The target is a peptidase A2 domain-containing protein from Paenibacillus.

Target sequence: MKLNMIYGLPFVDAVFSHRGKEITVSNVLIDTGSATTLLSAEIALELGLEPELTDTIQTMRGVGGKEFVYEKNLDKLTLDSASILEYTIQIGDMDYGIHINAIIGTDFLTNAKIVVDLSELEIYVKVK

Starting nanobody, numbered sequentially along the chain: EVQLVESGGGLVQAGGSLRLSCVASGIPVSRRILAWYRQPPGNERDWVATITRKGTHYADSVKGRFTVSRDNAKNTLYLQMNSLEPEDTATYYCWDMRSNIWGQGTLVTVSS

The two are predicted to dock like this:
């Protein structure tokens, strides 16, 4: 799968699936500096991942200060040829001034055995 | 400091209509993800509706009857409730996702 380099950052498409609904999400940032995977609340609501009082709430800290995310169990996340079922993701506002719909962190990249090849500007699943 | 203040609750007959307001201070409502929740007497707080930068989303129990909207000039979130039923009786709260701040709530009572 080819990387789309925008502002020097690597973006891809990924497929998020929940309760029989499937959305191909563009502007998904591959971020080896993030330990967690995030989805924008706008897309999460289209998938039926609305916040509930019983949801785990986490605090994210950034340059703009503290903000809150809620955690949901997503039915399936697909990147390239890899799919992970029943995946816990974080959902946040993600209003960062740059158009980012989701962030795929090292949690997913390691679990899905993804190789990020910045020399060829691509990602692929490591086969061995 | 973020504050959300709900108003417009009251007693209404089944089949009637009511509009709730949530006046915000400390945030601009124009770009925020804002939601309405409700807590029926003796029950848990349930999601009702959310407004995002791109659209609106509703719980199945209120689709077609309730409409969430905002007025950026008044910095106010609205919930228009039509065809009210006794099971809509609850305290209604507005919520700002980014700050995790809740309003104090406004009581809606729907009589049969």
């Amino acid at each position: 799968m080819k990387l789309n380099m925008i502002y020097g950052l690597p973006f891809v498409d990924a497929v998020f699936s929940h309760r029989g609904k499937e959305i191909t999400v563009s502007n998904v940032l591959i971020d080896t500096g993030s330990a967690t995977t995030l989805l924008s609340a706008e897309i999460a609501l289209e998938l039926g991942l609305e916040p509930e009082l019983t949801d785990t709430i986490q605090t994210m800290r950034g340059v703009g200060g503290k903000e809150f995310v809620y955690e949901k169990n997503l039915d399936k996340l697909t990147l390239d040829s890899a799919s992970i079922l029943e995946y816990t993701i974080q959902i946040g506002d993600m209003d960062y001034g740059i158009h980012i719909n989701a962030i795929i962190g090292t949690d997913f990249l390691t679990n899905a055995k993804i190789v990020v090849d910045l020399s060829e500007l691509e990602i692929y699943v490591k086969v061995k | 400091e973020v504050q959300l203040v709900e108003s417009g609750g009251g007693l209404v007959q089944a089949g009637g209509s009511l509009r709730l307001s949530c006046v915000a201070s400390g945030i601009p409502v124009s770009r925020r993800i804002l939601a309405w929740y409700r807590q029926p007497p003796g029950n848990e707080r349930d999601w009702v509706a959310t407004i995002t930068r791109k659209g609106t989303h509703y719980a199945d129990s209120v689709k077609g009857r309730f409409t969430v909207s905002r007025d950026n000039a008044k910095n106010t979130l609205y919930l228009q409730m039509n065809s009210l039923e006794p099971e809509d009786t609850a305290t209604y709260y507005c919520w700002d996702m980014r700050s995790n701040i809740w309003g104090q709530g406004t009581l809606v009572t729907v009589s049969s």

All structures and binding outcomes here are computed predictions, and none has been checked by experiment.

The first candidate changes the nanobody's Arg53 to Tyr and Arg98 to Val. Arg53, in CDR2, forms salt bridges with target Glu42 and Asp93, makes backbone hydrogen bonds with both and lies against Asp95. Arg98, in CDR3, grazes target Glu67, Phe68, Asp93 and Asp95. Affinity is estimated to be far lower than that of the baseline, the best design so far, which is still the starting sequence. No reliable binding mode emerges. Removing two positive charges from beside an acidic surface is a likely cause.

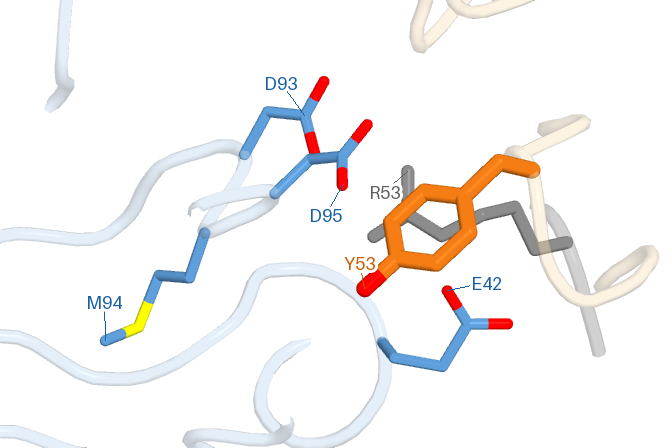
Arg53 to Tyr near target Glu42, Asp93 and Asp95, with the old side chain gray, the new one orange and target residues blue. In every panel, a dashed line is a polar contact in that particular model; the text goes by what most predictions agree on, which may be fewer bonds.

The next candidate changes Met97 to Trp and Asn100 to Leu, both in CDR3. Met97 nestles among target Ala41, Tyr70, Ile91 and Gly92, while Asn100 rests against Phe68. Under these substitutions, predicted affinity moves downward, and the complex is uncertain. A rigid indole may not fit where flexible methionine does, though Leu100 could also be responsible.

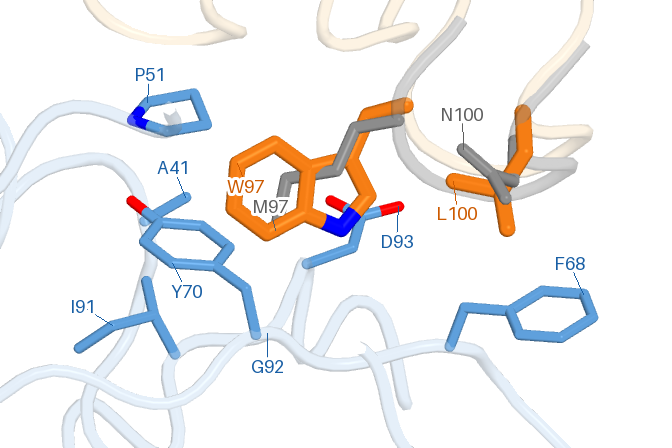
Met97 to Trp and Asn100 to Leu, with target Ala41, Phe68, Tyr70 and Gly92.

Pro28 to Ile, at a CDR1 position with no lasting target contact, is paired with Met97 to Leu in the same Tyr70 pocket. Modelled binding resembles that of the baseline, which stays in place. Ile28 remains off the interface, and Leu97 meets target Tyr70, Gly92 and Asp93. An aliphatic side chain of about methionine's size appears acceptable here.

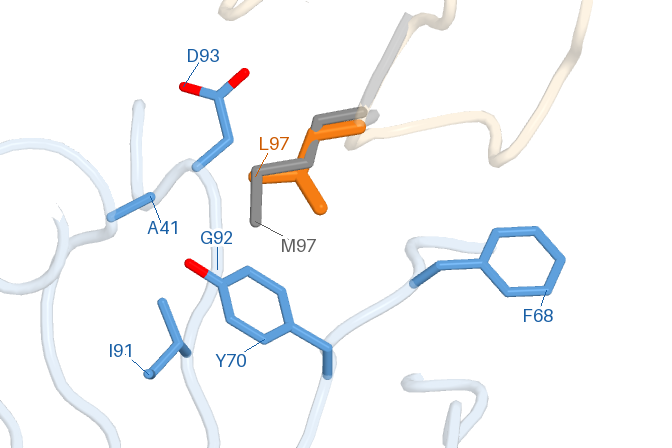
Met97 to Leu, with target Ala41, Tyr70, Ile91, Gly92 and Asp93.

Another candidate combines Ile33 to Pro with Arg98 to Thr. Ile33, in CDR1, leans on target Asp93, and Arg98 skirts the nearby acidic residues. The variant's affinity is estimated to be lower than the baseline's, and its placement is unresolved. Proline removes a backbone NH and may distort the end of the loop, while threonine gives up a potentially useful charge.

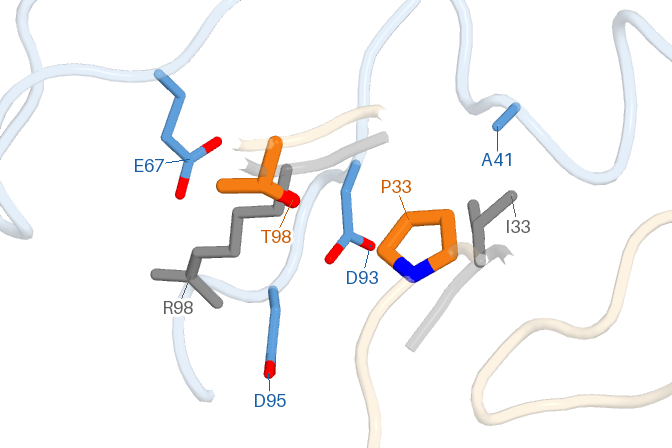
Arg98 to Thr and Ile33 to Pro, with target Ala41, Glu67, Asp93 and Asp95.

Ser99 to Phe and Asn100 to Lys alter the CDR3 residues beside target Phe68, which the serine brushes and the asparagine contacts more fully. Predicted affinity drops sharply, leaving no dependable pose. Two larger side chains may crowd this turn, but their effects cannot be separated.

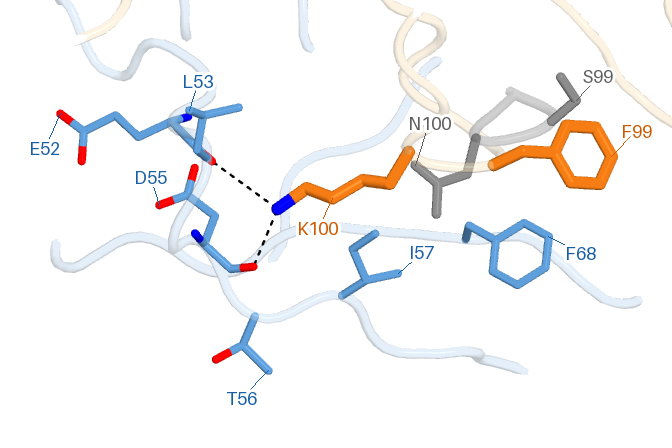
Asn100 to Lys and Ser99 to Phe, with target Leu53, Ile57 and Phe68.

Ile33 to Glu and Arg53 to Asp replace two residues that touch target Asp93, the arginine also pairing with Glu42. Computed binding trails the baseline by a wide margin, with no convincing docked arrangement. Repulsion is the natural inference, since two new carboxylates would face an acidic patch just as its positive partner is removed.

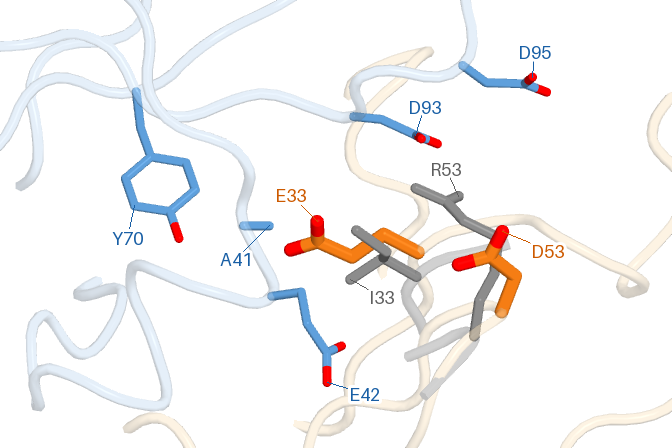
Ile33 to Glu and Arg53 to Asp, with target Glu42, Asp93 and Asp95.

In CDR2, Lys54 to Tyr accompanies His57 to Gln. The original residues lie along a target helix, against Glu42 and Leu45 respectively. Estimated affinity is lower than the baseline's. Each new residue keeps the same partner, so the contacts alone do not explain the decline. Losing the charge near Glu42 or the flat ring over Leu45 may matter.

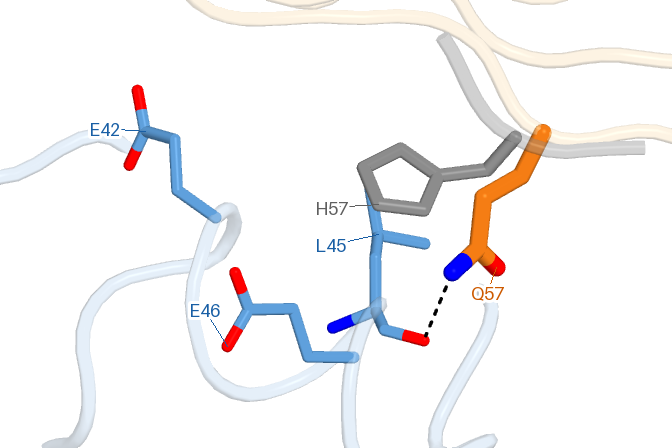
His57 to Gln, with target Glu42, Leu45 and Glu46.

The following candidate changes His57 to Phe, over target Leu45, and Ser99 to Lys, at the edge of Phe68. Predicted affinity hardly moves, and the baseline is retained. Phe57 spreads across target Glu42, Leu45 and Glu46, and Lys99 hydrogen bonds to the backbone of Lys66. These additions bring no net gain, perhaps because a cost elsewhere offsets them.

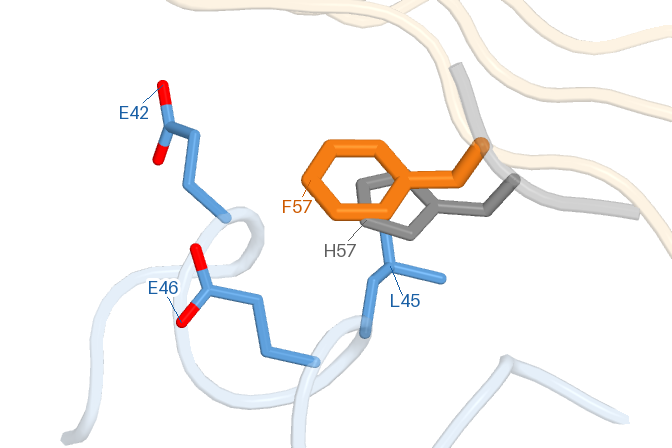
His57 to Phe, with target Glu42, Leu45 and Glu46.

Ser99 to Asp and Asn100 to Lys again replace the pair next to target Phe68. Modelled binding falls well behind the baseline, and the nanobody cannot be placed with confidence. Lys100 has now appeared in two large losses with very different neighbors, which casts suspicion on it without isolating it.

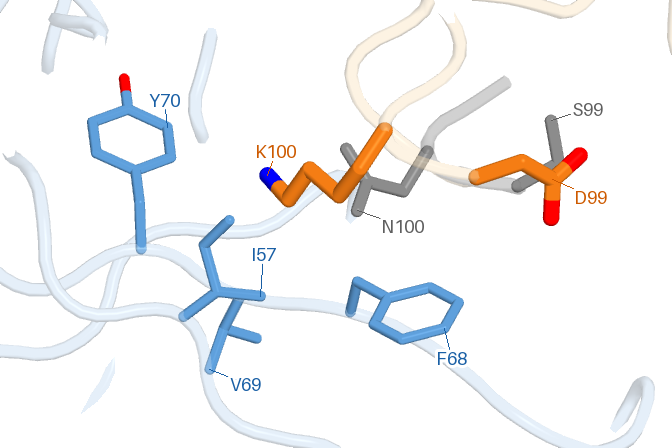
Asn100 to Lys and Ser99 to Asp, with target Ile57, Phe68 and Tyr70.

Ile33 to Thr, at the contact with target Asp93, is combined with His57 to Phe, at the contact with Leu45. Affinity is estimated to be higher, and both substitutions enter the baseline. Thr33 hydrogen bonds to Asp93 through side-chain and backbone interactions, while Phe57 again covers Glu42, Leu45 and Glu46. Threonine keeps isoleucine's branching and adds a hydroxyl suited to a carboxylate. It may be the larger contributor, given the earlier neutral result with Phe57, but neither is tested alone.

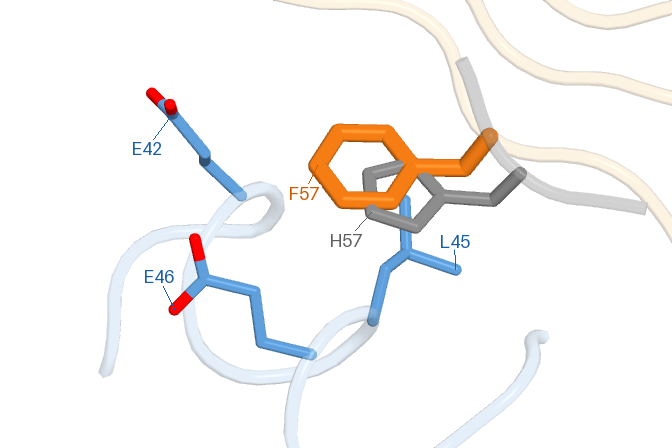
His57 to Phe, with target Glu42, Leu45 and Glu46 alongside.

The next substitutions are Lys54 to Thr and Asn100 to Gln. In the current baseline, Lys54 touches target Glu42 and hydrogen bonds to His99, while Asn100 still meets Phe68. Predicted affinity moves steeply downward, and no trustworthy complex forms. Threonine lacks lysine's reach and charge, and even glutamine's extra methylene might disturb the CDR3 turn.

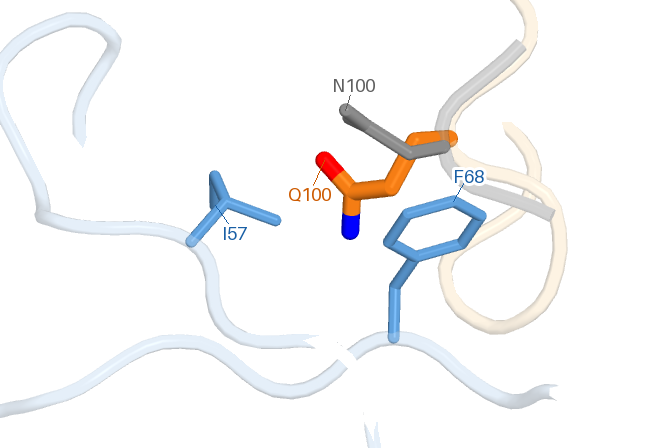
Asn100 to Gln, with target Ile57 and Phe68.

Arg32 to Asn changes a CDR1 residue that only skims target Asp93, and Thr50 to Asn changes a CDR2 residue set against Leu45. Computed binding trails the baseline. Both contacts persist, and the nanobody even gains an Arg53 salt bridge to Asp95 and an Arg98 contact with Asp93. The contacts therefore do not account for the result, although an amide may suit Leu45 less well than threonine's methyl group.

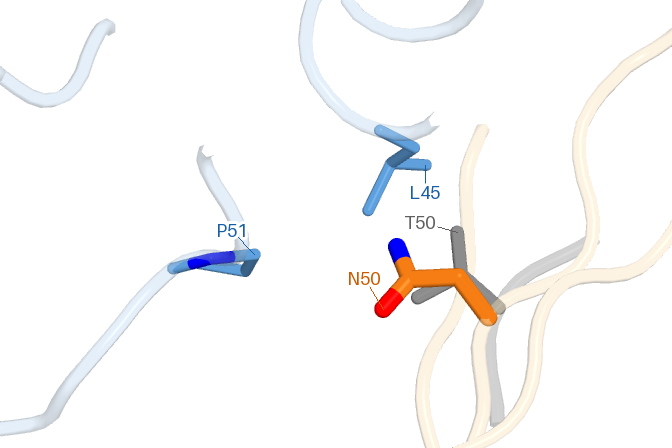
Thr50 to Asn, with target Leu45 and Pro51.

Met97 to Leu returns, now with Ser99 to Ala. Met97 contacts target Ala41, Tyr70 and Gly92, and Ser99 lightly touches Phe68. Estimated affinity is higher than the baseline's, so both are carried forward. Leu97 sits against Tyr70 and Gly92, and Ala99 remains peripheral. The nanobody's Arg98 trades its salt bridge with Glu67 for contact with Asp93. CDR3 may be settling differently, but since Leu97 earlier appeared in a neutral pair, neither substitution can take sole credit.

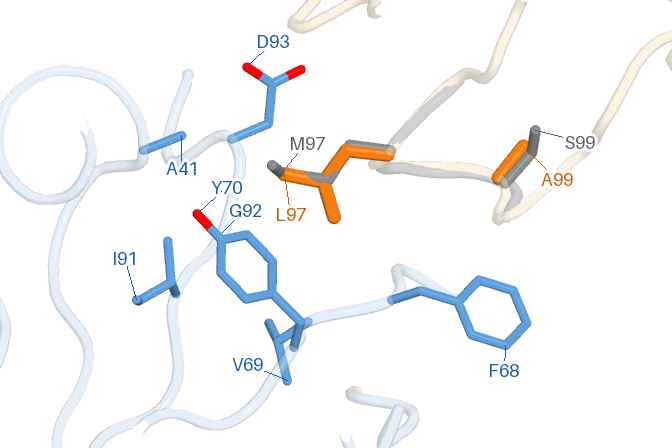
Met97 to Leu and Ser99 to Ala, with target Phe68, Tyr70, Gly92 and Asp93.

Arg31 to His replaces CDR1's salt-bridge partner for target Asp95, and Leu97 to Ser replaces the residue against Tyr70 and Gly92. Under this pair, predicted affinity falls a long way. His31 holds no stable contact, Ser97 only grazes Phe68, and the nanobody's Arg53 loses touch with Asp95. The design probably suffers from giving up a charge pair and a hydrophobic anchor together.

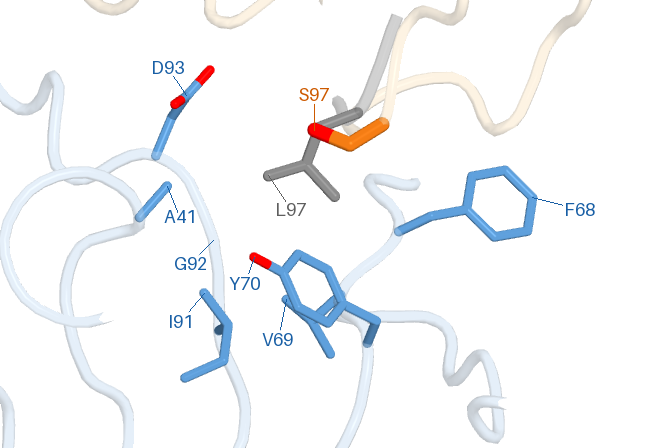
Leu97 to Ser, with target Phe68, Tyr70 and Gly92.

Ser30 to Glu, at a CDR1 position away from the target, comes with Arg53 to Lys. In this baseline, Arg53 hydrogen bonds to the backbone of target Asp93 and lies against Asp95. Modelled binding surpasses the baseline, and both substitutions are kept. Lys53 rests against Glu42, forms a salt bridge with it and hydrogen bonds to the Met94 backbone, while the nanobody's Thr33 gains contact with Ala41. Lysine seems to position the positive charge better here. Glu30 makes no steady contact, though an indirect contribution is possible.

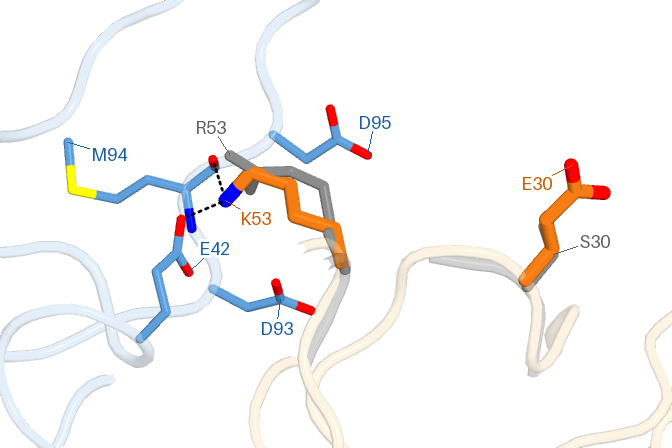
Arg53 to Lys and Ser30 to Glu, with target Glu42, Asp93, Met94 and Asp95.

A further candidate changes Arg31 to Trp and Thr50 to Arg, at the salt bridge with target Asp95 and the contact with Leu45. Its affinity is estimated to be much lower, and its binding mode is unclear. Tryptophan cannot replace the charge pair, and a long, charged arginine probably fits poorly in threonine's space.

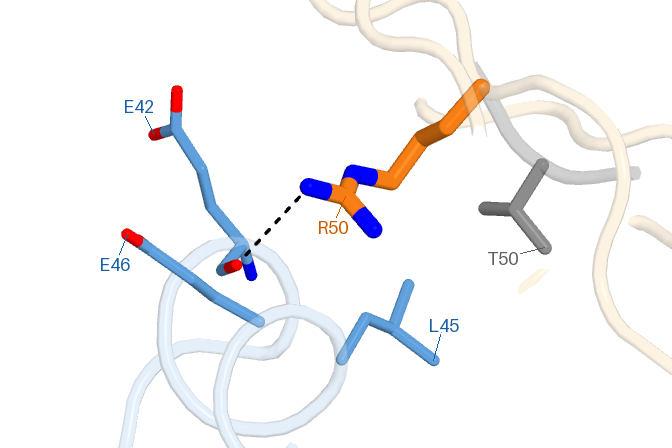
Thr50 to Arg, with target Glu42, Leu45 and Glu46.

Lys53 to Asn replaces the link to target Glu42 and Met94, and Asn100 to Tyr replaces the contact with Phe68. Predicted affinity declines markedly. Tyr100 reaches both Ile57 and Phe68, and the nanobody's Lys54 and Arg98 gain a hydrogen bond to His99 and a salt bridge to Asp95, respectively. Asn53, however, loses all steady contact. The added interactions apparently cannot compensate for the missing lysine, though Tyr100 may carry its own cost.

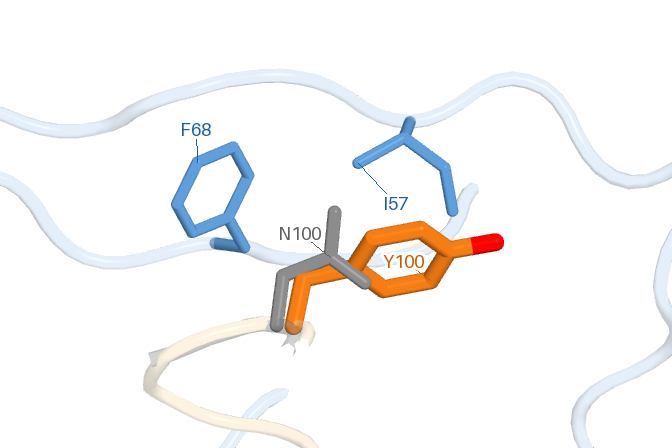
Asn100 to Tyr, with target Ile57 and Phe68.

Phe57 to Leu and Leu97 to Phe exchange side chains between the target helix at Glu42, Leu45 and Glu46 and the pocket at Tyr70, Gly92 and Asp93. Computed binding lags far behind the baseline, without a credible pose. Shape seems to matter beyond hydrophobicity: leucine may cover the helix poorly, and phenylalanine, like tryptophan earlier, may overfill the pocket.

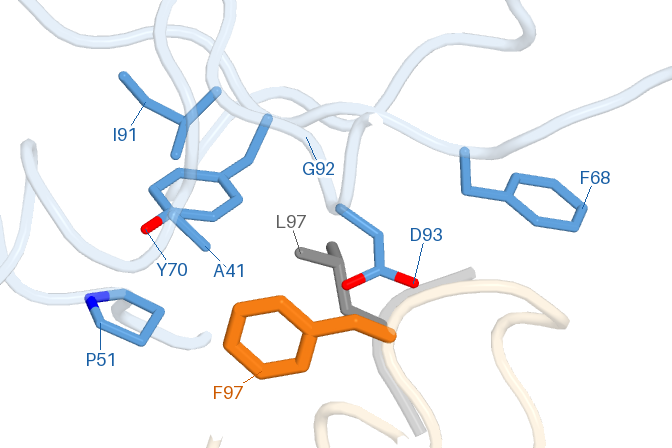
Leu97 to Phe, with target Ala41, Tyr70, Ile91, Gly92 and Asp93.

The best design overall carries Ser30 to Glu, Ile33 to Thr, Arg53 to Lys, His57 to Phe, Met97 to Leu and Ser99 to Ala. It is predicted to bind far better than the starting nanobody, with a confidently modelled interface.

Final sequence: EVQLVESGGGLVQAGGSLRLSCVASGIPVERRTLAWYRQPPGNERDWVATITKKGTFYADSVKGRFTVSRDNAKNTLYLQMNSLEPEDTATYYCWDLRANIWGQGTLVTVSS

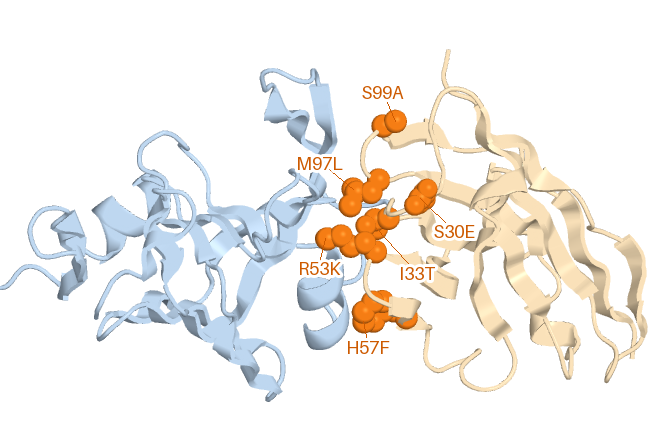
The final complex, with the target pale blue, the nanobody pale orange and side chains that differ from the start as orange spheres.

The predictions favor a binder that meets this target's acidic residues with positive charges and hydrogen-bond donors. In the best design, Lys53 and Lys54 face target Glu42, Arg31 pairs with Asp95, and Arg98 pairs with Asp93 while hydrogen bonding backbone to backbone with Phe68. A small hydroxyl-bearing residue at position 33 also suits Asp93.

The nonpolar contacts appear to need particular shapes: leucine or methionine at position 97 against target Tyr70 and Gly92, a flat ring at 57 over Leu45, and compact threonine at 50. Asn100 is worth keeping beside Phe68, since every candidate replacing it fares worse, and alanine suffices at 99. The nanobody's Tyr37, Arg45, Trp47, Trp95 and Trp102 hold the target loop from Glu50 to Leu53, and Thr52 touches Glu42, but none of these is varied.

The predictions disfavor losing the positive charge at 31, 53, 54 or 98, placing proline or an acid at 33, and putting serine or an aromatic at 97. Because every candidate carries two substitutions, each single-position preference remains an inference, best supported where it recurs with different partners.